Designing a minibinder against a Pyrococcus kukulkanii nucleotidyltransferase

The target was a nucleotidyltransferase from Pyrococcus kukulkanii.

Target sequence: MPSPQGKTMKEIIRKVSEEILRKYGSKLIMLIGFGSAFERDRPNDIDIVVVVKDSEPNSVIQEIENLITMLSEQNNIKIANNVVRLSEFLFDLLYNGNPIAFNALFKGTPIYGEDVFISLHKFAKLVYGSVITDETFKALISEELRDVKLGLTQCELLLQKLATKLYVAVTLTSQAWVLKNKGKIVFNVGQIEEELEDEELIEILKEAKKLKTSKTVSQEDIAKLLEKLENYLN

Starting binder sequence: MSLIEQFEKIKNEGEKKEFAKKLFRQVVDMLQKLLDENPGDIDEEEIQKVVKLVKEVHEIIRRLMADSDGDEVEFYLDLVV

Every structure and every verdict on binding came from a prediction, and none from a measurement.

Step 1. The starting design, serving as the first template, received Q32E and Q48M. Binder Q32 had grazed target I29 and L86, and binder Q48 had grazed target L126. With these edits, predicted affinity rose, and the variant became the template. E32 now packed against target L86 and M48 against target L126. Closer packing probably helped, though this step could not separate the edits.

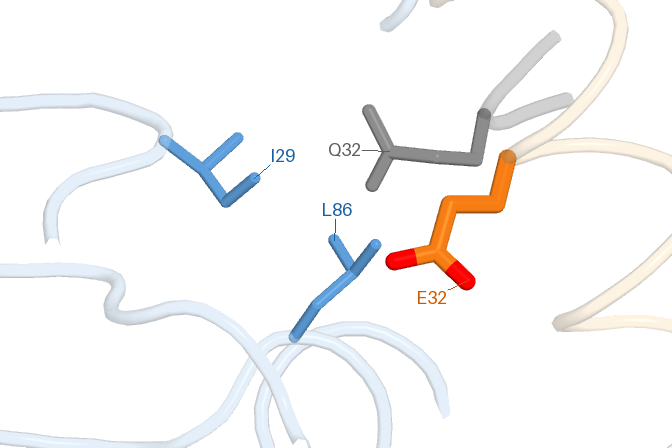
Q32E beside target I29 and L86, with the old side chain gray, the new one orange and target residues blue. The close-ups each come from a single predicted structure, whose polar contacts are dashed; the text follows the consensus of the predictions, so the two can differ.

Step 2. G40S changed a loop glycine whose backbone hydrogen-bonded to target D115 and S119. Predicted binding deteriorated, and the template stood. Serine rested against target D115 but made neither bond, perhaps because the bonds needed a backbone shape that glycine adopts more easily.

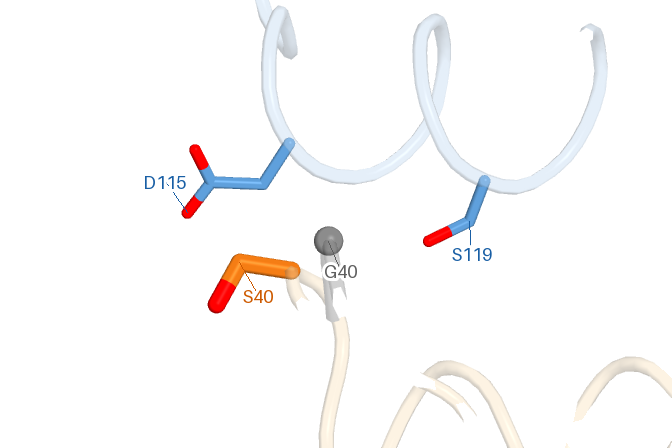
G40S with target D115 and S119.

Step 3. F24N and V51A altered the binder's second and third helices, where F24 had touched target S87, L90, F91 and Y95, and V51 target F123. Judged against the template, the variant's modelled hold was looser, and it was dropped. In a shifted pose, N24 kept only target Y95, now with a hydrogen bond, while A51 met target F123 and L126. Lost hydrophobic bulk at either position may have been responsible.

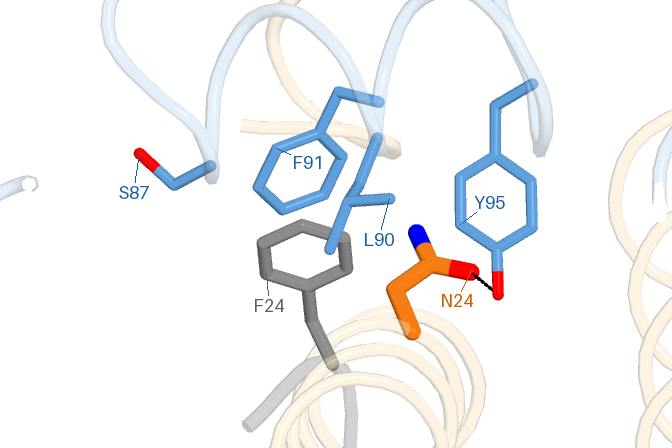
F24N with target S87, L90, F91 and Y95.

Step 4. M48Q restored glutamine where methionine had packed against target L126. The edit was neutral for predicted binding, and the template kept M48. Glutamine only brushed L126, while binder V54 regained target F123. Since methionine was dispensable, Q32E was the likelier source of the gain in step 1.

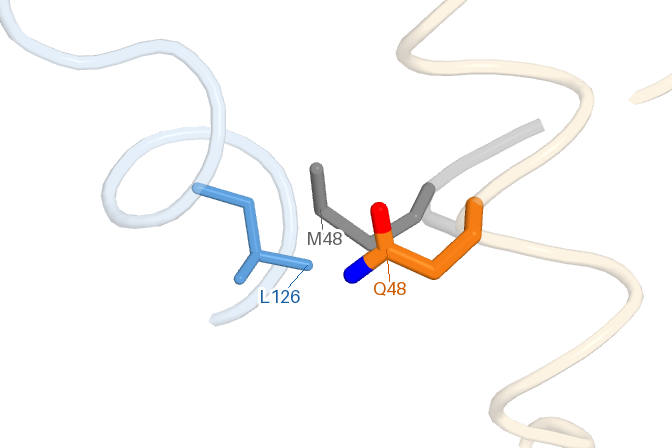
M48Q with target L126.

Step 5. V28I and V54I enlarged two binder valines. V28 had lain against target S87 and L90, and V54 against target L94, Y95 and V131, with a backbone hydrogen bond to Y95. With both edits, predicted affinity fell sharply, and neither was kept. I28 held the same partners, whereas I54 exchanged target Y95 for F123. Binder F24, L31 and V50 each lost contact with a target neighbor, suggesting crowding.

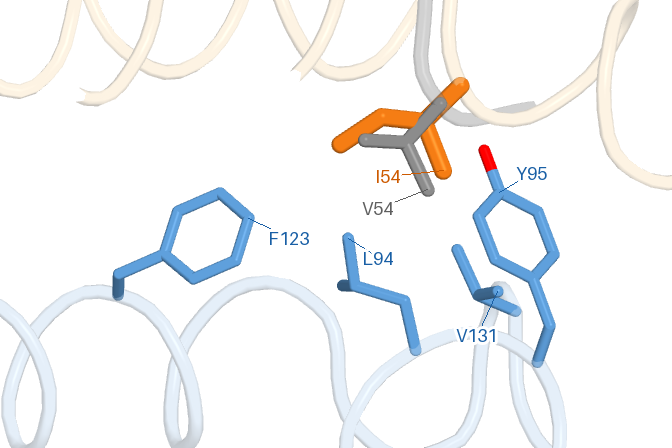
V54I with target L94, Y95, F123 and V131.

Step 6. L31D replaced a second-helix leucine nestled among target L90, L120 and F123. Computed binding deteriorated severely, and the edit was discarded. The variant could not be placed reliably on the target. Burying a charge among these hydrophobic side chains was probably too costly.

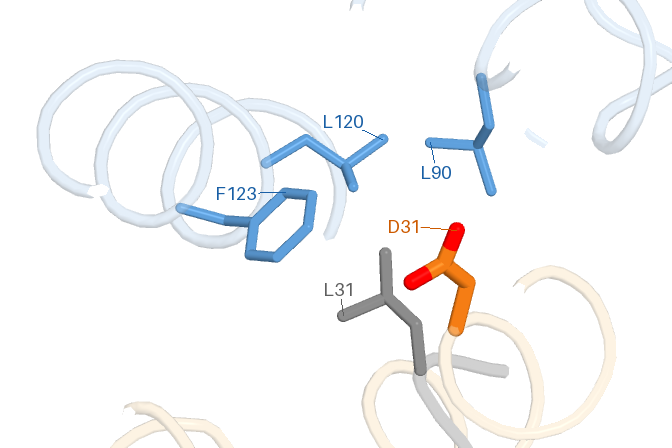
L31D, laid onto the earlier design's pose, with target L90, L120 and F123.

Step 7. V54I was tried alone, at the valine touching target L94, Y95 and V131. The predicted hold was looser than the template's, so valine stayed. I54 kept the backbone bond to target Y95 and traded L94 for F123, while binder V50 and V51 lost that same ring. The extra methyl group seemed to disturb its neighbors, and the larger loss in step 5 suggested that V28I had added a cost.

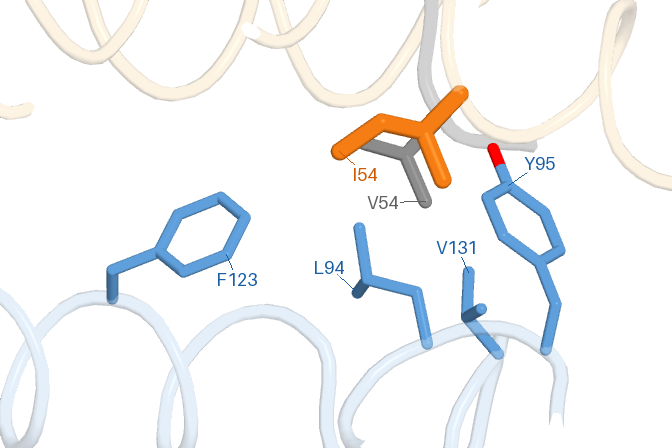
V54I with target L94, Y95, F123 and V131.

Step 8. R25G removed a second-helix arginine that formed a salt bridge with target D54. It was a setback for predicted binding and was left behind. Glycine made no lasting target contact. Both the missing side chain and glycine's tendency to destabilize helices could have contributed.

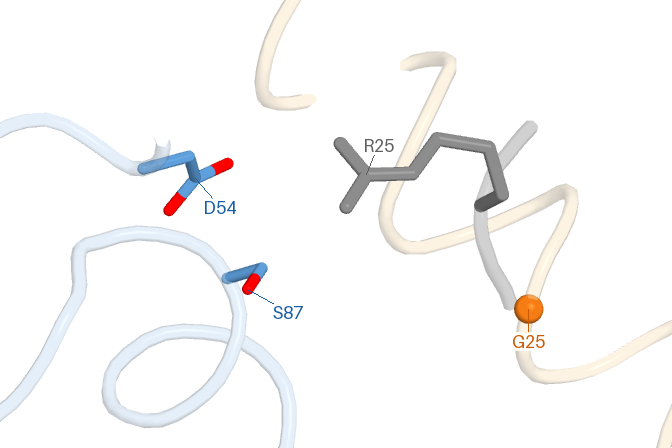
R25G with target D54 and S87.

Step 9. F24Y and I61A changed two binder residues that shared target Y95, with F24 also covering target S87, L90 and F91. With this pair, expected affinity fell steeply, and the template was unchanged. No dependable pose emerged. A poorly accommodated hydroxyl at position 24 or a cavity at position 61 was plausible, but neither was tested alone.

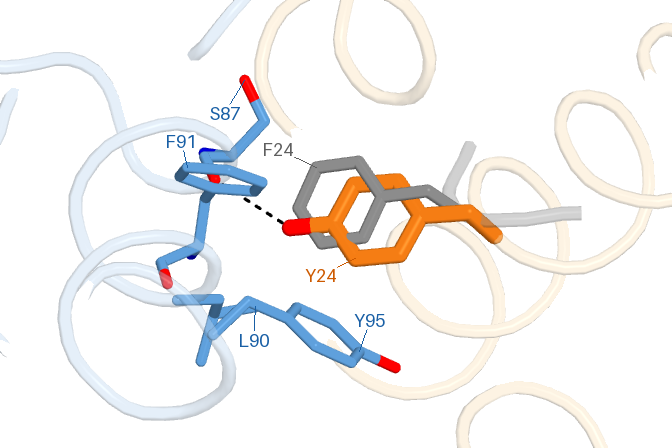
F24Y with target S87, L90, F91 and Y95.

Step 10. F24M and Y76H replaced that same phenylalanine and a tyrosine in the binder's C-terminal loop, both resting on target F91. Predicted binding improved, and both edits entered the template. The binder shifted, with M24 against target F91, L94 and Y95 and H76 just reaching target Y95 and N96. Binder H58 gained a hydrogen bond to the backbone of target L94, while binder R25 lost its salt bridge. Flexible methionine may have allowed a better seating, but the histidine could equally have mattered.

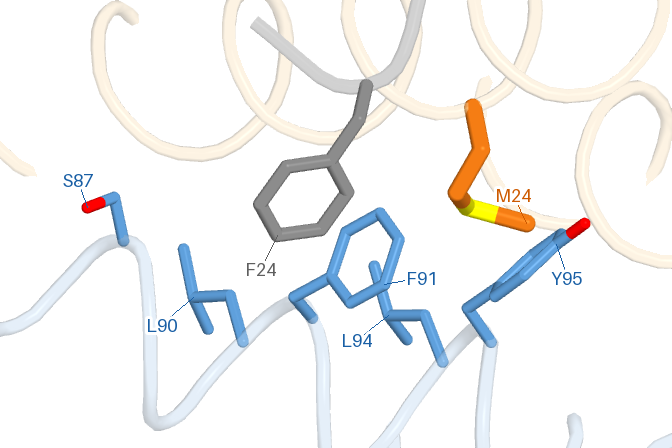
F24M with target S87, L90, F91, L94 and Y95.

Step 11. K21E and P39K altered a helical lysine that skimmed target Y95 and a loop proline packed against target D115. The modelled hold was neither firmer nor looser, and the template was retained. E21 had no stable partner, and K39 only grazed target D115. New hydrogen bonds from binder I42 and H58, to target S119 and S130 respectively, may have offset the lost packing.

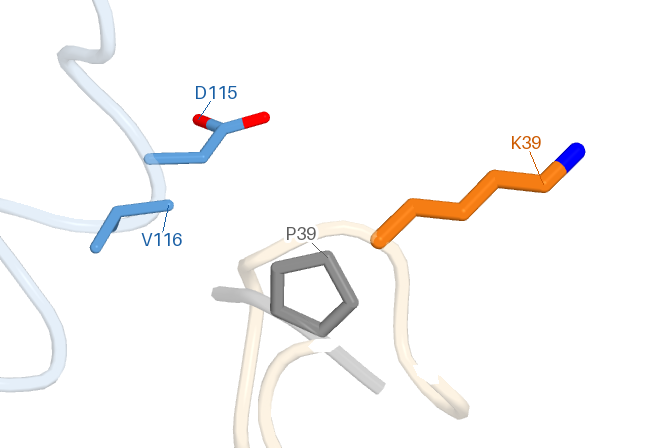
P39K with target D115 and V116.

Step 12. H58Y replaced the third-helix histidine that bonded to the backbone of target L94 and touched target Y95 and V131. It was a major setback for predicted binding and was not kept. Tyrosine preserved those interactions and also packed on target L94, which binder V54 lost. The larger ring may have crowded the site, but the contacts hardly explained so large a loss.

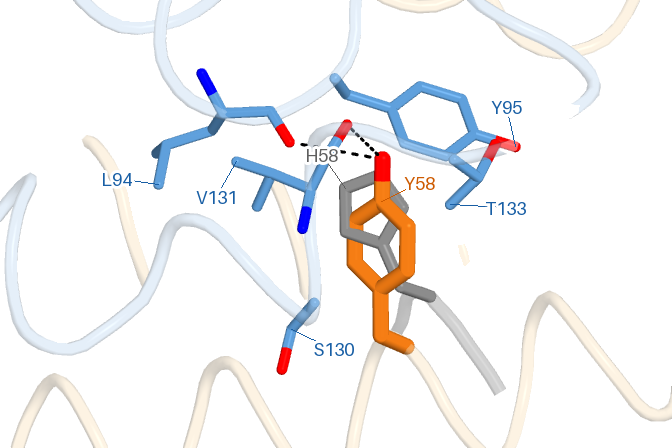
H58Y with target L94, Y95, S130, V131 and T133.

Step 13. L35M changed a second-helix leucine seated on target V116 and L120. With this edit, computed affinity dropped greatly, so leucine remained. There was no trustworthy pose to inspect. Since both residues are hydrophobic, leucine's branched shape was probably what mattered.

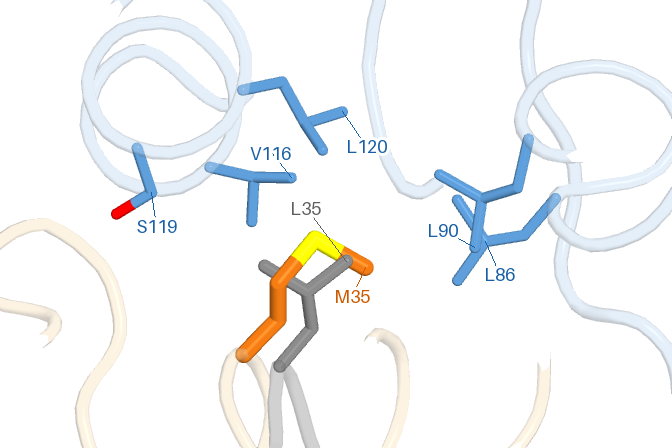
L35M with target L86, L90, V116, S119 and L120.

Step 14. M24F and P39D were made together. M24 had touched target F91, L94 and Y95, and P39 target D115. Modelled binding deteriorated, and the pair was set aside. The pose moved, leaving F24 on target L90 and F91 and D39 scarcely touching target D115. Binder R25 recovered its salt bridge, but binder H58 lost its hydrogen bond. Either this partial reversal of step 10 or repulsion between the aspartates could have caused the decline.

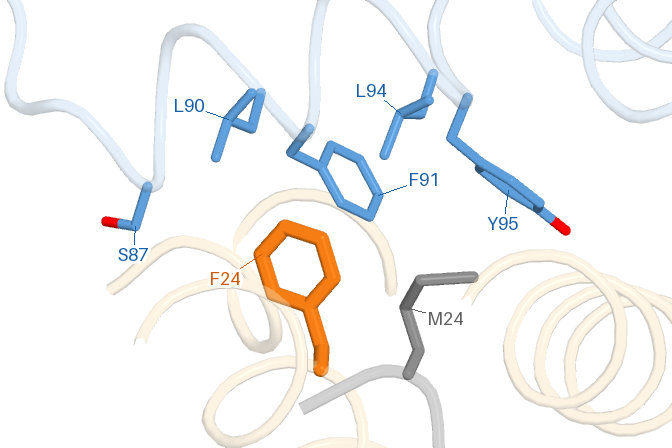
M24F with target S87, L90, F91, L94 and Y95.

Step 15. V50F and L77A changed a third-helix valine on target F123 and a loop leucine with no consistent target contact. Against the template, the predicted hold was much looser, and both edits were dropped. F50 still met target F123 and A77 remained free, but binder M24, L35 and P39 lost target L94, V116 and D115, respectively. The bulky ring may have disturbed the wider interface, although a cost from L77A could not be excluded.

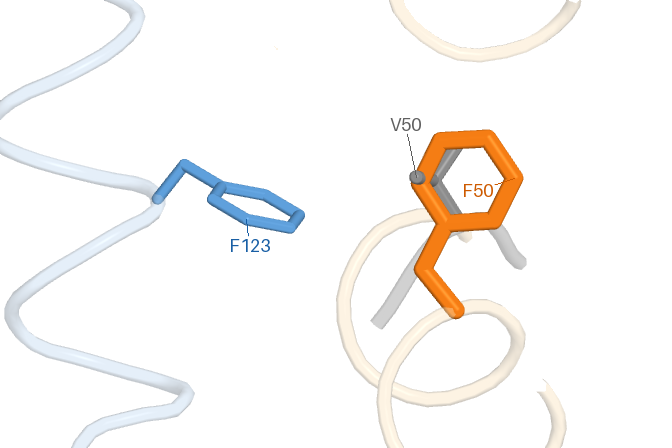
V50F with target F123.

Step 16. D41Q and H58M replaced a loop aspartate brushing target S119 and the histidine engaged with target L94, Y95 and V131. The pair was a setback for computed binding and was not adopted. Q41 still brushed target S119, while M58 kept only target V131. Loss of the histidine's hydrogen bond and packing was a plausible cause, though the edits were not separated.

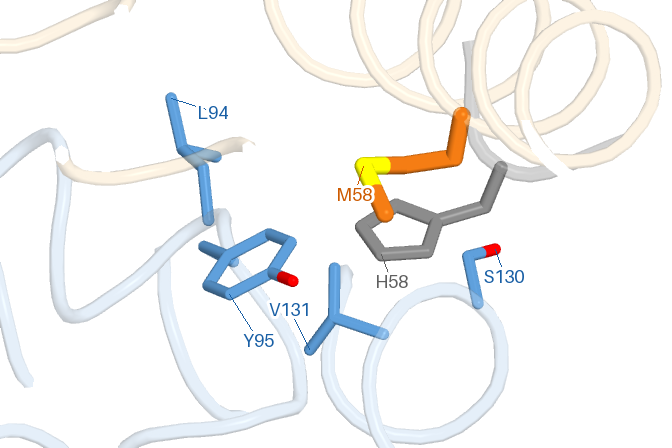
H58M with target L94, Y95, S130 and V131.

Step 17. L79R changed a leucine in the C-terminal loop that leaned on target Y95. With L79R, predicted affinity rose, and the variant became the template. In a new pose, arginine lay against target I100 and V168 and hydrogen-bonded to target Q175, while binder V73 gained target N96. Arginine's long aliphatic stem and polar tip apparently suited this mixed surface.

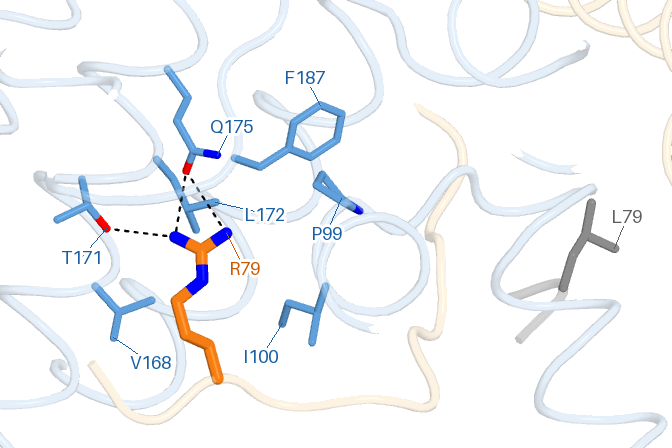
L79R, with the old binder laid onto the new pose, among target residues including I100, V168 and Q175.

Step 18. R25E reversed the charge of a binder arginine that by now packed against target F91. The variant's expected hold was far looser than the template's, so arginine stayed. Glutamate found no steady partner, the pose shifted, and the contacts gained by binder K21, P39 and V73 in step 17 vanished. With no salt bridge left to break, lost packing or repulsion from acidic target residues was the likelier explanation.

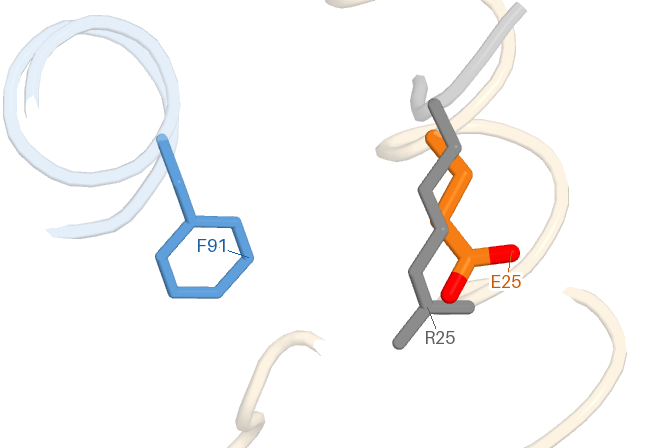
R25E with target F91.

The best design overall came from step 17 and carried F24M, Q32E, Q48M, Y76H and L79R. It was predicted to bind far better than the starting design, with a confidently modelled interface.

Final binder sequence: MSLIEQFEKIKNEGEKKEFAKKLMRQVVDMLEKLLDENPGDIDEEEIMKVVKLVKEVHEIIRRLMADSDGDEVEFHLDRVV

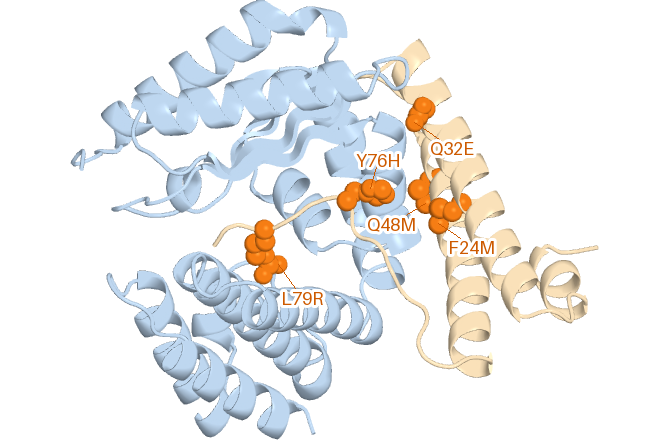
The final complex, with the target pale blue, the binder pale orange and side chains that differ from the start as orange spheres.

The predictions favored a closely fitted hydrophobic face against target L90, F91, L94, Y95, V116, L120 and F123. On the binder, this meant leucines at 31 and 35, valines at 28, 50, 51 and 54, isoleucine at 61 and methionine at 24, though only 31, 35 and 54 were tested singly. Around that face they favored binder G40 in the connecting loop, R25, H58 bonded to the target backbone, and probably E32, while position 48 accepted methionine or glutamine. In the C-terminal loop they favored binder R79 reaching target Q175, in a pose that also laid binder residues 73 to 81 along the target.

The changes to avoid, by these predictions, were a negative charge at binder position 25 or 31, glycine at 25, serine at 40, replacement of H58 and extra bulk at the interface valines. Even edits as conservative as L35M and V54I weakened modelled binding, suggesting that this target was sensitive to side-chain shape as well as hydrophobicity.